The target is an ArnR1-like winged helix-turn-helix domain-containing protein from Nitrososphaeria, or possibly one domain of it. Its binding site lies mostly on loops and strands, and the binder is a 91-residue minibinder.

Target sequence: MDDFNFANKDVQYLADRLLNKLYIESKGDEWISIPIVPLYNKILEQTTEPPDDLLKKHVLQCLAGEGFIEIDHALEEIHITYEGKRYLNKVPSLS

Starting binder: MSEEKKFLRERVEVTLDVMEKIIGISVKLFGRWAQMIVHYQEKIGDKEFARKVIERLKKLLEEIKKIGTPDAKIEAKQIEKAIEELEKMLQ

Backbone model:
Amino acid sequence: MDDFNFANKDVQYLADRLLNKLYIESKGDEWISIPIVPLYNKILEQTTEPPDDLLKKHVLQCLAGEGFIEIDHALEEIHITYEGKRYLNKVPSLS
Amino acid sequence: MSEEKKFLRERVEVTLDVMEKIIGISVKLFGRWAQMIVHYQEKIGDKEFARKVIERLKKLLEEIKKIGTPDAKIEAKQIEKAIEELEKMLQ
């Protein structure tokens, strides 16, 4: 059974946390690419029900689709965009 | 050496390793990756490391020039620009 239809709040929560961690790790530098797997491991370290790989991939596609990150599939890295930083400034629970 | 510089050195090494590995398959994004390397090297600073990076990029450039497609020429031009910027760091 395909679970691409997870609730929006689960996707939104994970996307916000991933984007924020990316911002912290890159120090907001749009040129700094961060390896995806270690980044996810850091935000999920204490998660009791970790997301499966399909949800993780879906979250990345959502962030890229909104223009908040760029995905480098050959390096398996992501970097934050100007729009991603602008979005984070609007998310009160992360500030 | 700081943890940030160690991390950036590793990113440069991995990026160059990937370029050297896949040059026979695709040179898409090589120009972008070369510009990322310039950015990383500005933060790293180490001139001896920069010289090694320049040498590796020059070897890649010579191989890409043999491809001759319009897309490969675009990537080659970006690598040339990256090499020029890196050489300025050695001045």

One part of the site runs from target E25 to P35 and includes K27, D29 and the hydrophobic W31, I32 and I34. The other holds target D72, A74, L75, E77 and H79. The binder meets them with helices 1 and 2.

All structures and binding outcomes here are computed predictions, and none comes from an assay. Each mutant is built from, and compared with, the best binder so far, called the working design.

## Mutant 1: F7→L

Binder F7, on helix 1, rests against target I34 and P35. Leucine here is predicted to destabilize the complex greatly, leaving no reliable binding pose. Both residues are hydrophobic, so the ring's size and flat shape probably matter.

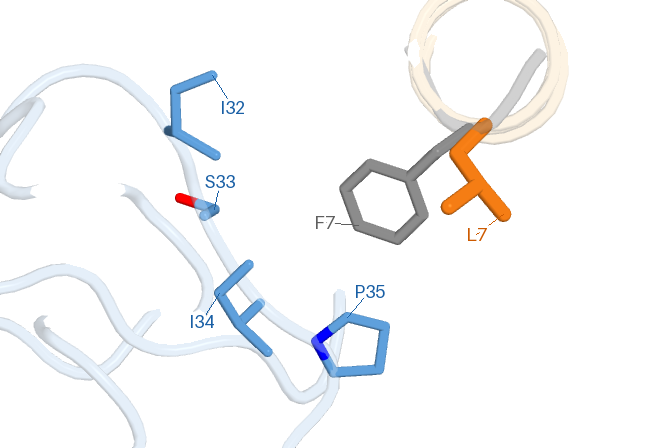
F7→L overlaid on the earlier pose near target I34 and P35, with the old side chain gray, the new one orange and target residues blue. The close-ups each come from a single predicted structure, whose polar contacts are dashed; the text counts only contacts that most of the models share.

## Mutant 2: L8→M

Binder L8, also on helix 1, only grazes target I32. Methionine is predicted to destabilize the complex severely, and the binder's placement becomes uncertain. So faint a contact does not explain the loss.

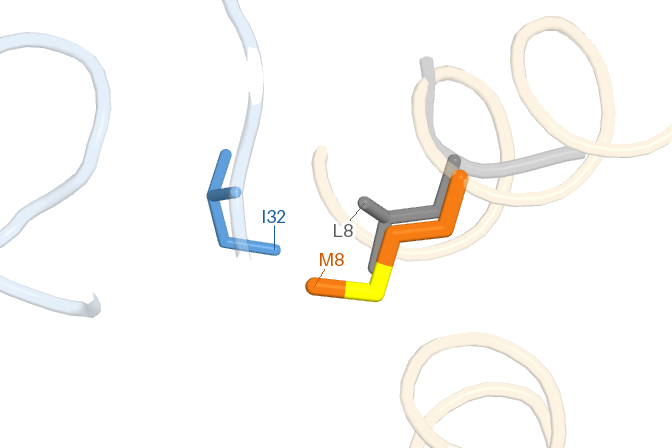
L8→M beside target I32.

## Mutant 3: E4→S

Near the start of helix 1, binder E4 forms a salt bridge with target K27. Serine is predicted to destabilize the complex. No dependable pose emerges, but a short, neutral side chain presumably gives up the charge pair and offers little in return.

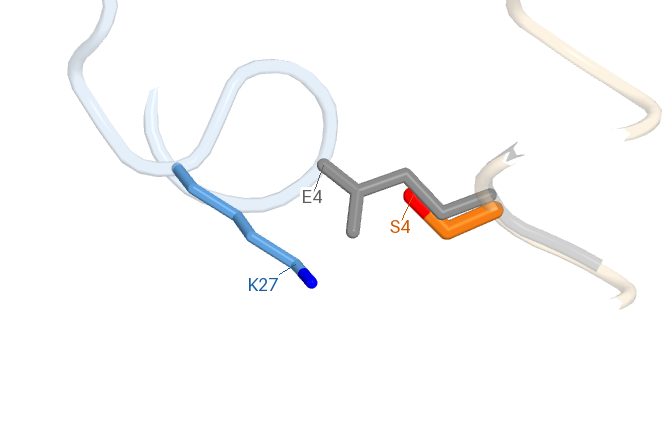
E4→S beside target K27.

## Mutant 4: M36→Y

Binder M36, on helix 2, lies against target W31. Swapping in tyrosine is predicted to destabilize the complex sharply. The binding mode is unresolved, perhaps because a rigid ring cannot fit where flexible methionine does.

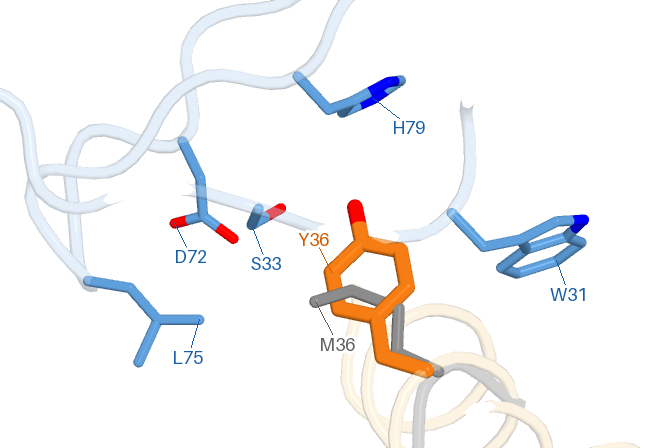
M36→Y overlaid on the earlier pose, among target W31, S33, D72, L75 and H79.

## Mutant 5: R11→V

From helix 1, binder R11 touches target P35 and forms a salt bridge with target E77. Valine is predicted to destabilize the complex greatly, and the docking becomes unclear. It likely lacks both the reach and the charge this position needs.

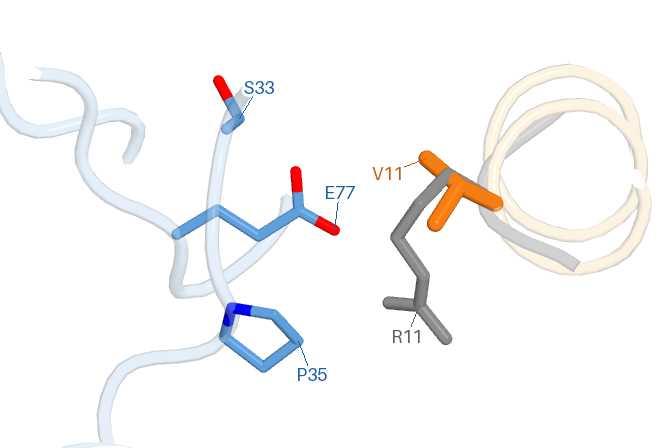
R11→V overlaid on the earlier pose, near target P35 and E77.

## Mutant 6: W33→I

Binder W33, on helix 2, covers target D72, A74 and L75 and hydrogen-bonds to D72. Isoleucine is predicted to destabilize the complex heavily. There is no trustworthy pose, though losing both the broad ring and its hydrogen-bond donor is a plausible cause.

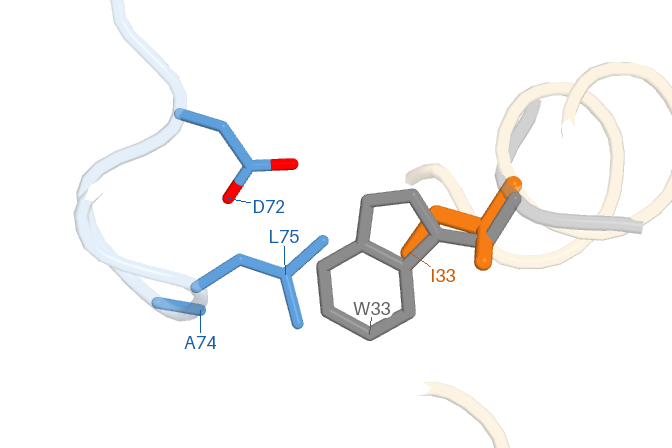
W33→I overlaid on the earlier pose, facing target D72, A74 and L75.

## Mutant 7: R11→A

This mutation trims binder R11, which contacts target P35 and E77, to a methyl group. It is predicted to destabilize the complex greatly, with no settled pose. Alanine suits helices well, so valine's result probably reflects more than its poor helix propensity.

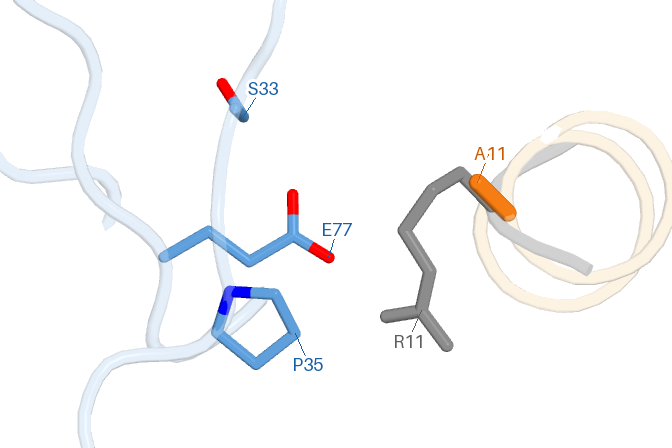
R11→A overlaid on the earlier pose, near target P35 and E77.

## Mutant 8: W33→N

Asparagine replaces the binder ring that spans target D72, A74 and L75. A large destabilization is predicted, and the binder cannot be placed reliably. Asparagine can donate hydrogen bonds, but may be too short to do so here.

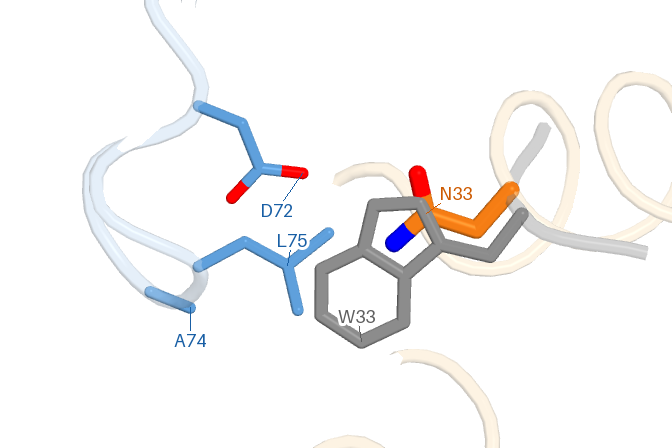
W33→N facing target D72, A74 and L75.

## Mutant 9: E4→M

Binder E4, the salt-bridge partner of target K27, becomes methionine. This is predicted to stabilize the complex, and the mutant becomes the working design.

M4 nestles against target K27 and I32, and binder L8 now leans on I32 too. Lysine has a long hydrocarbon stem beneath its charge, and covering that stem and the nearby isoleucine may be worth more than a salt bridge that competes with water. Serine would supply neither benefit.

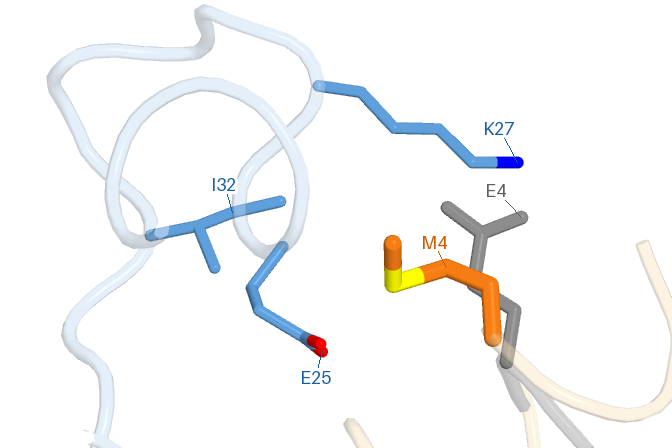
E4→M near target E25, K27 and I32.

## Mutant 10: M36→K

Lysine takes the place of binder M36, which touches target W31. The mutation is predicted to stabilize the complex greatly and joins M4 in the working design.

K36 hydrogen-bonds to target S33 and forms a salt bridge with target E77, although binder R32 loses a hydrogen bond to target H79. Unlike tyrosine, lysine stays slender and flexible, which probably lets it fit while bringing a positive charge to an acidic neighbor.

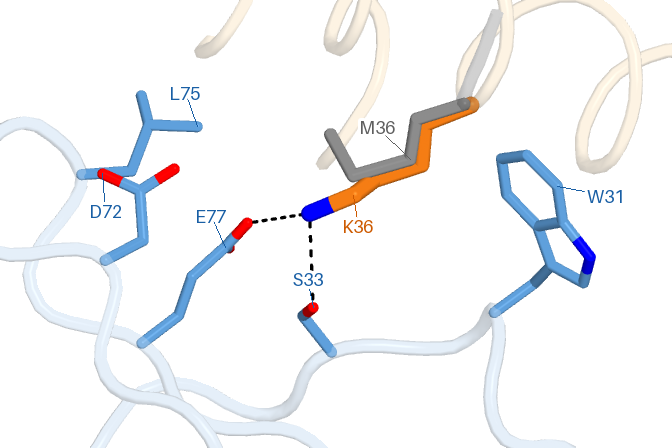
M36→K among target W31, S33 and E77.

## Mutant 11: Y40→K

On helix 2, binder Y40 presses against target I32 and hydrogen-bonds to the backbone of target S33. Lysine is predicted to destabilize the complex severely, leaving the pose in doubt. A flexible chain probably cannot replace a ring that provides packing and holds a hydroxyl in position.

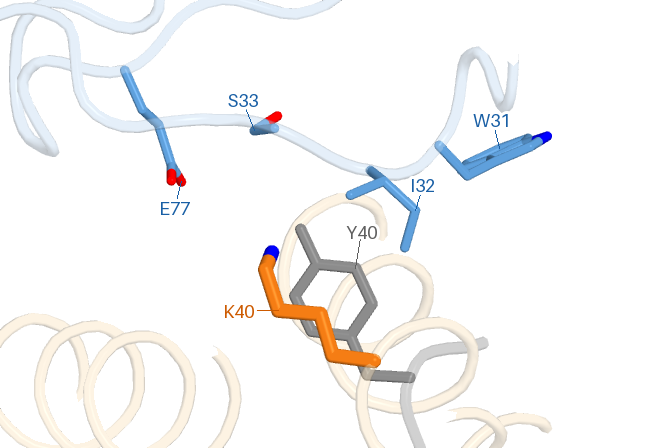
Y40→K near target W31, I32 and S33.

## Mutant 12: R11→E

This mutation reverses the charge of binder R11, beside target P35 and E77. It is predicted to destabilize the complex greatly. No convincing pose remains, and repulsion from E77 may compound the loss of arginine's contacts.

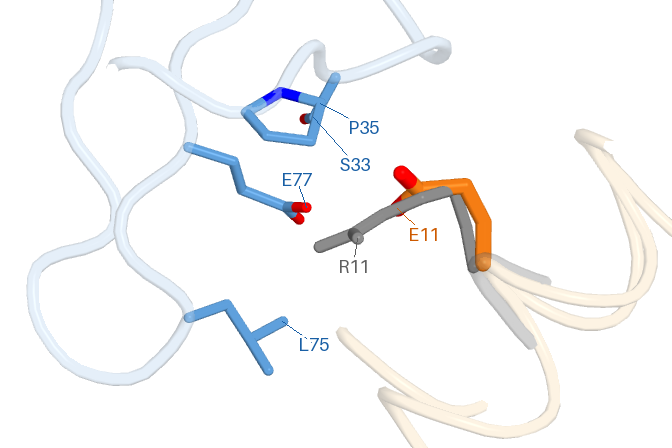
R11→E overlaid on the earlier pose, near target P35 and E77.

## Mutant 13: R11→K

Binder R11, still contacting target P35 and E77, becomes lysine. This too is predicted to destabilize the complex greatly.

K11 keeps the E77 salt bridge but trades P35 for target S33, touching it and hydrogen-bonding to its backbone. Binder K36 loses its own bridge to E77, and binder W33 loses its packing against target D72. A new salt bridge from binder R32 to target E70 and a hydrogen bond from binder Y40 to the target W31 backbone apparently do not compensate. Arginine's shape seems to matter along with its charge.

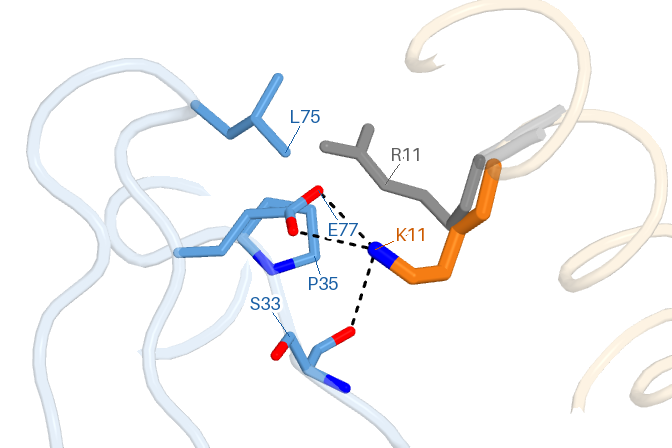
R11→K near target S33, P35 and E77.

## Mutant 14: H39→R

Binder H39, on helix 2, sits against target D29 and W31 and hydrogen-bonds to D29. Arginine is predicted to destabilize the complex sharply, with no well-defined pose. It could pair with aspartate in principle, but may be too long for this spot.

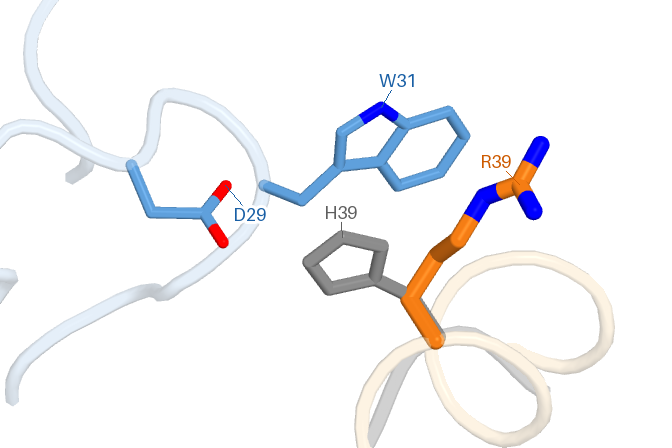
H39→R overlaid on the earlier pose, beside target D29 and W31.

## Mutant 15: L8→F

Binder L8, now in contact with target I32, becomes phenylalanine. The complex is predicted to be far less stable. F8 still meets I32, so the contacts leave this result unexplained.

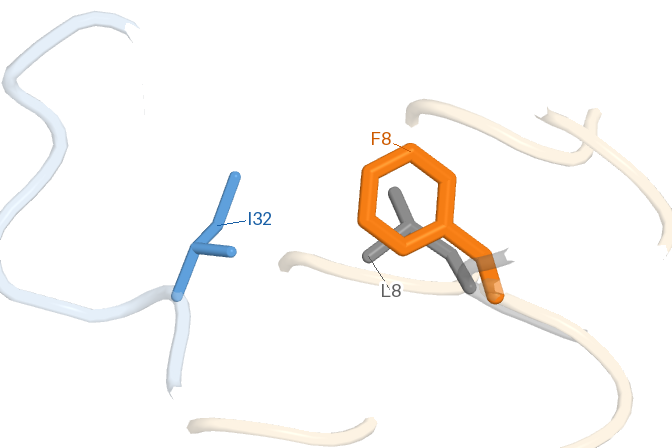
L8→F beside target I32.

## Mutant 16: W33→R

Arginine replaces binder W33, which hydrogen-bonds to target D72 and covers it along with A74 and L75. The change is predicted to stabilize the complex and is carried into the working design.

R33 forms a salt bridge with D72 and still touches L75. Binder T15 gains contact with target L75, binder V18 reaches target A74, and binder R32 regains its hydrogen bond to target H79. Arginine likely succeeds by combining a long stem with a charged, hydrogen-bonding tip, a pairing that isoleucine and asparagine lack.

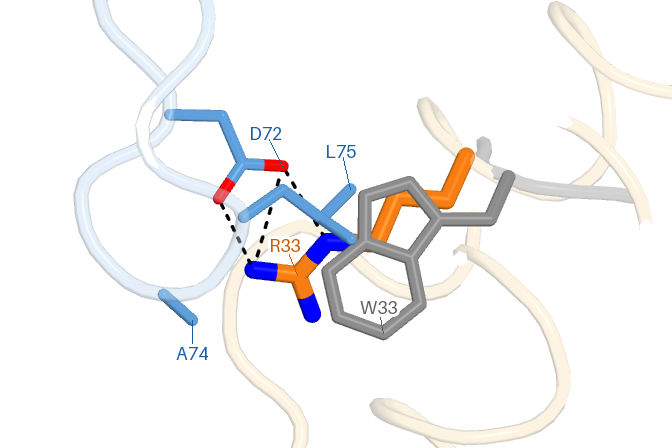
W33→R facing target D72, A74 and L75.

## Mutant 17: I22→L

Binder I22, on helix 1, just brushes target A74. Leucine is predicted to leave stability essentially unchanged, so the working design keeps I22. L22 is equally peripheral, and binder V18 loses its contact with A74, suggesting that this edge contributes little.

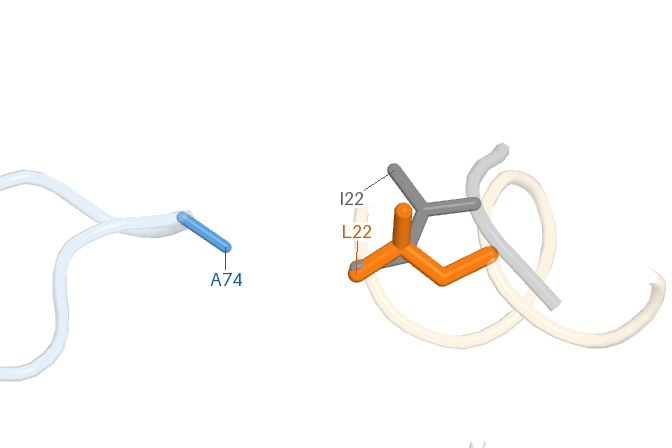
I22→L beside target A74.

## Mutant 18: L8→T

Binder L8 has no consistent target contact in the current working design. Threonine is predicted to destabilize the complex greatly.

T8 makes no lasting contact either, but packing disappears between binder F7 and target I34, binder R11 and target P35, and binder K36 and target W31. Leucine may support the binder's own helices in a way that threonine, methionine and phenylalanine cannot.

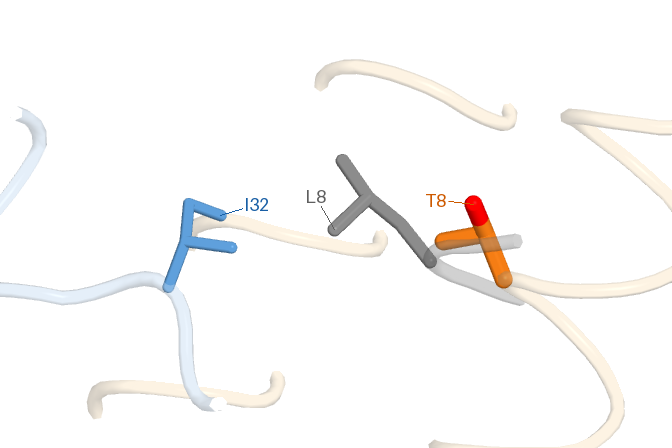
L8→T near target I32.

## The final design

The best design combines E4→M + M36→K + W33→R and is predicted to form a far more stable complex than the starting binder, with a confidently modelled interface.

Final binder: MSEMKKFLRERVEVTLDVMEKIIGISVKLFGRRAQKIVHYQEKIGDKEFARKVIERLKKLLEEIKKIGTPDAKIEAKQIEKAIEELEKMLQ

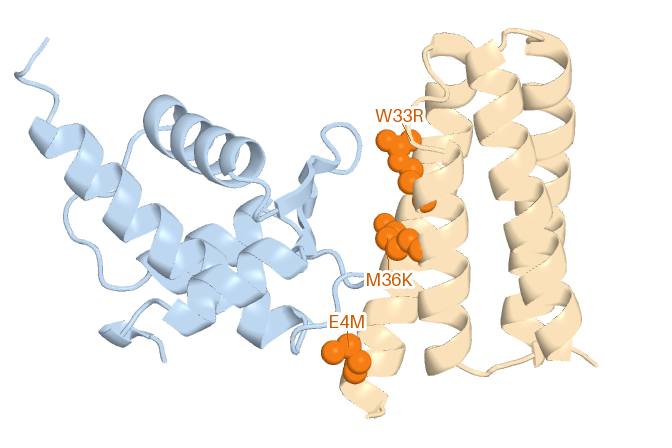
The final complex, with the target pale blue, the binder pale orange and the side chains changed from the start as orange spheres.

## What this target wants

The predictions favor long, positive binder side chains at the target's acidic residues: R11 and K36 at E77, and R33 at D72. Binder K43 pairs similarly with target D29, though it was never varied. Around the target's loop, they favor binder methionine at position 4 against K27, and binder rings elsewhere: F7 on I34 and P35, H39 on D29 and W31, and Y40 on I32 and the S33 backbone.

They disfavor shortening binder positions 11 and 33, putting serine at 4 or tyrosine at 36, and replacing L8, which seems to act indirectly. Positive charge alone is not enough: lysine at 11 or 40 and arginine at 39 are all predicted to destabilize the complex, so a charged side chain also needs the shape and reach that suit its position.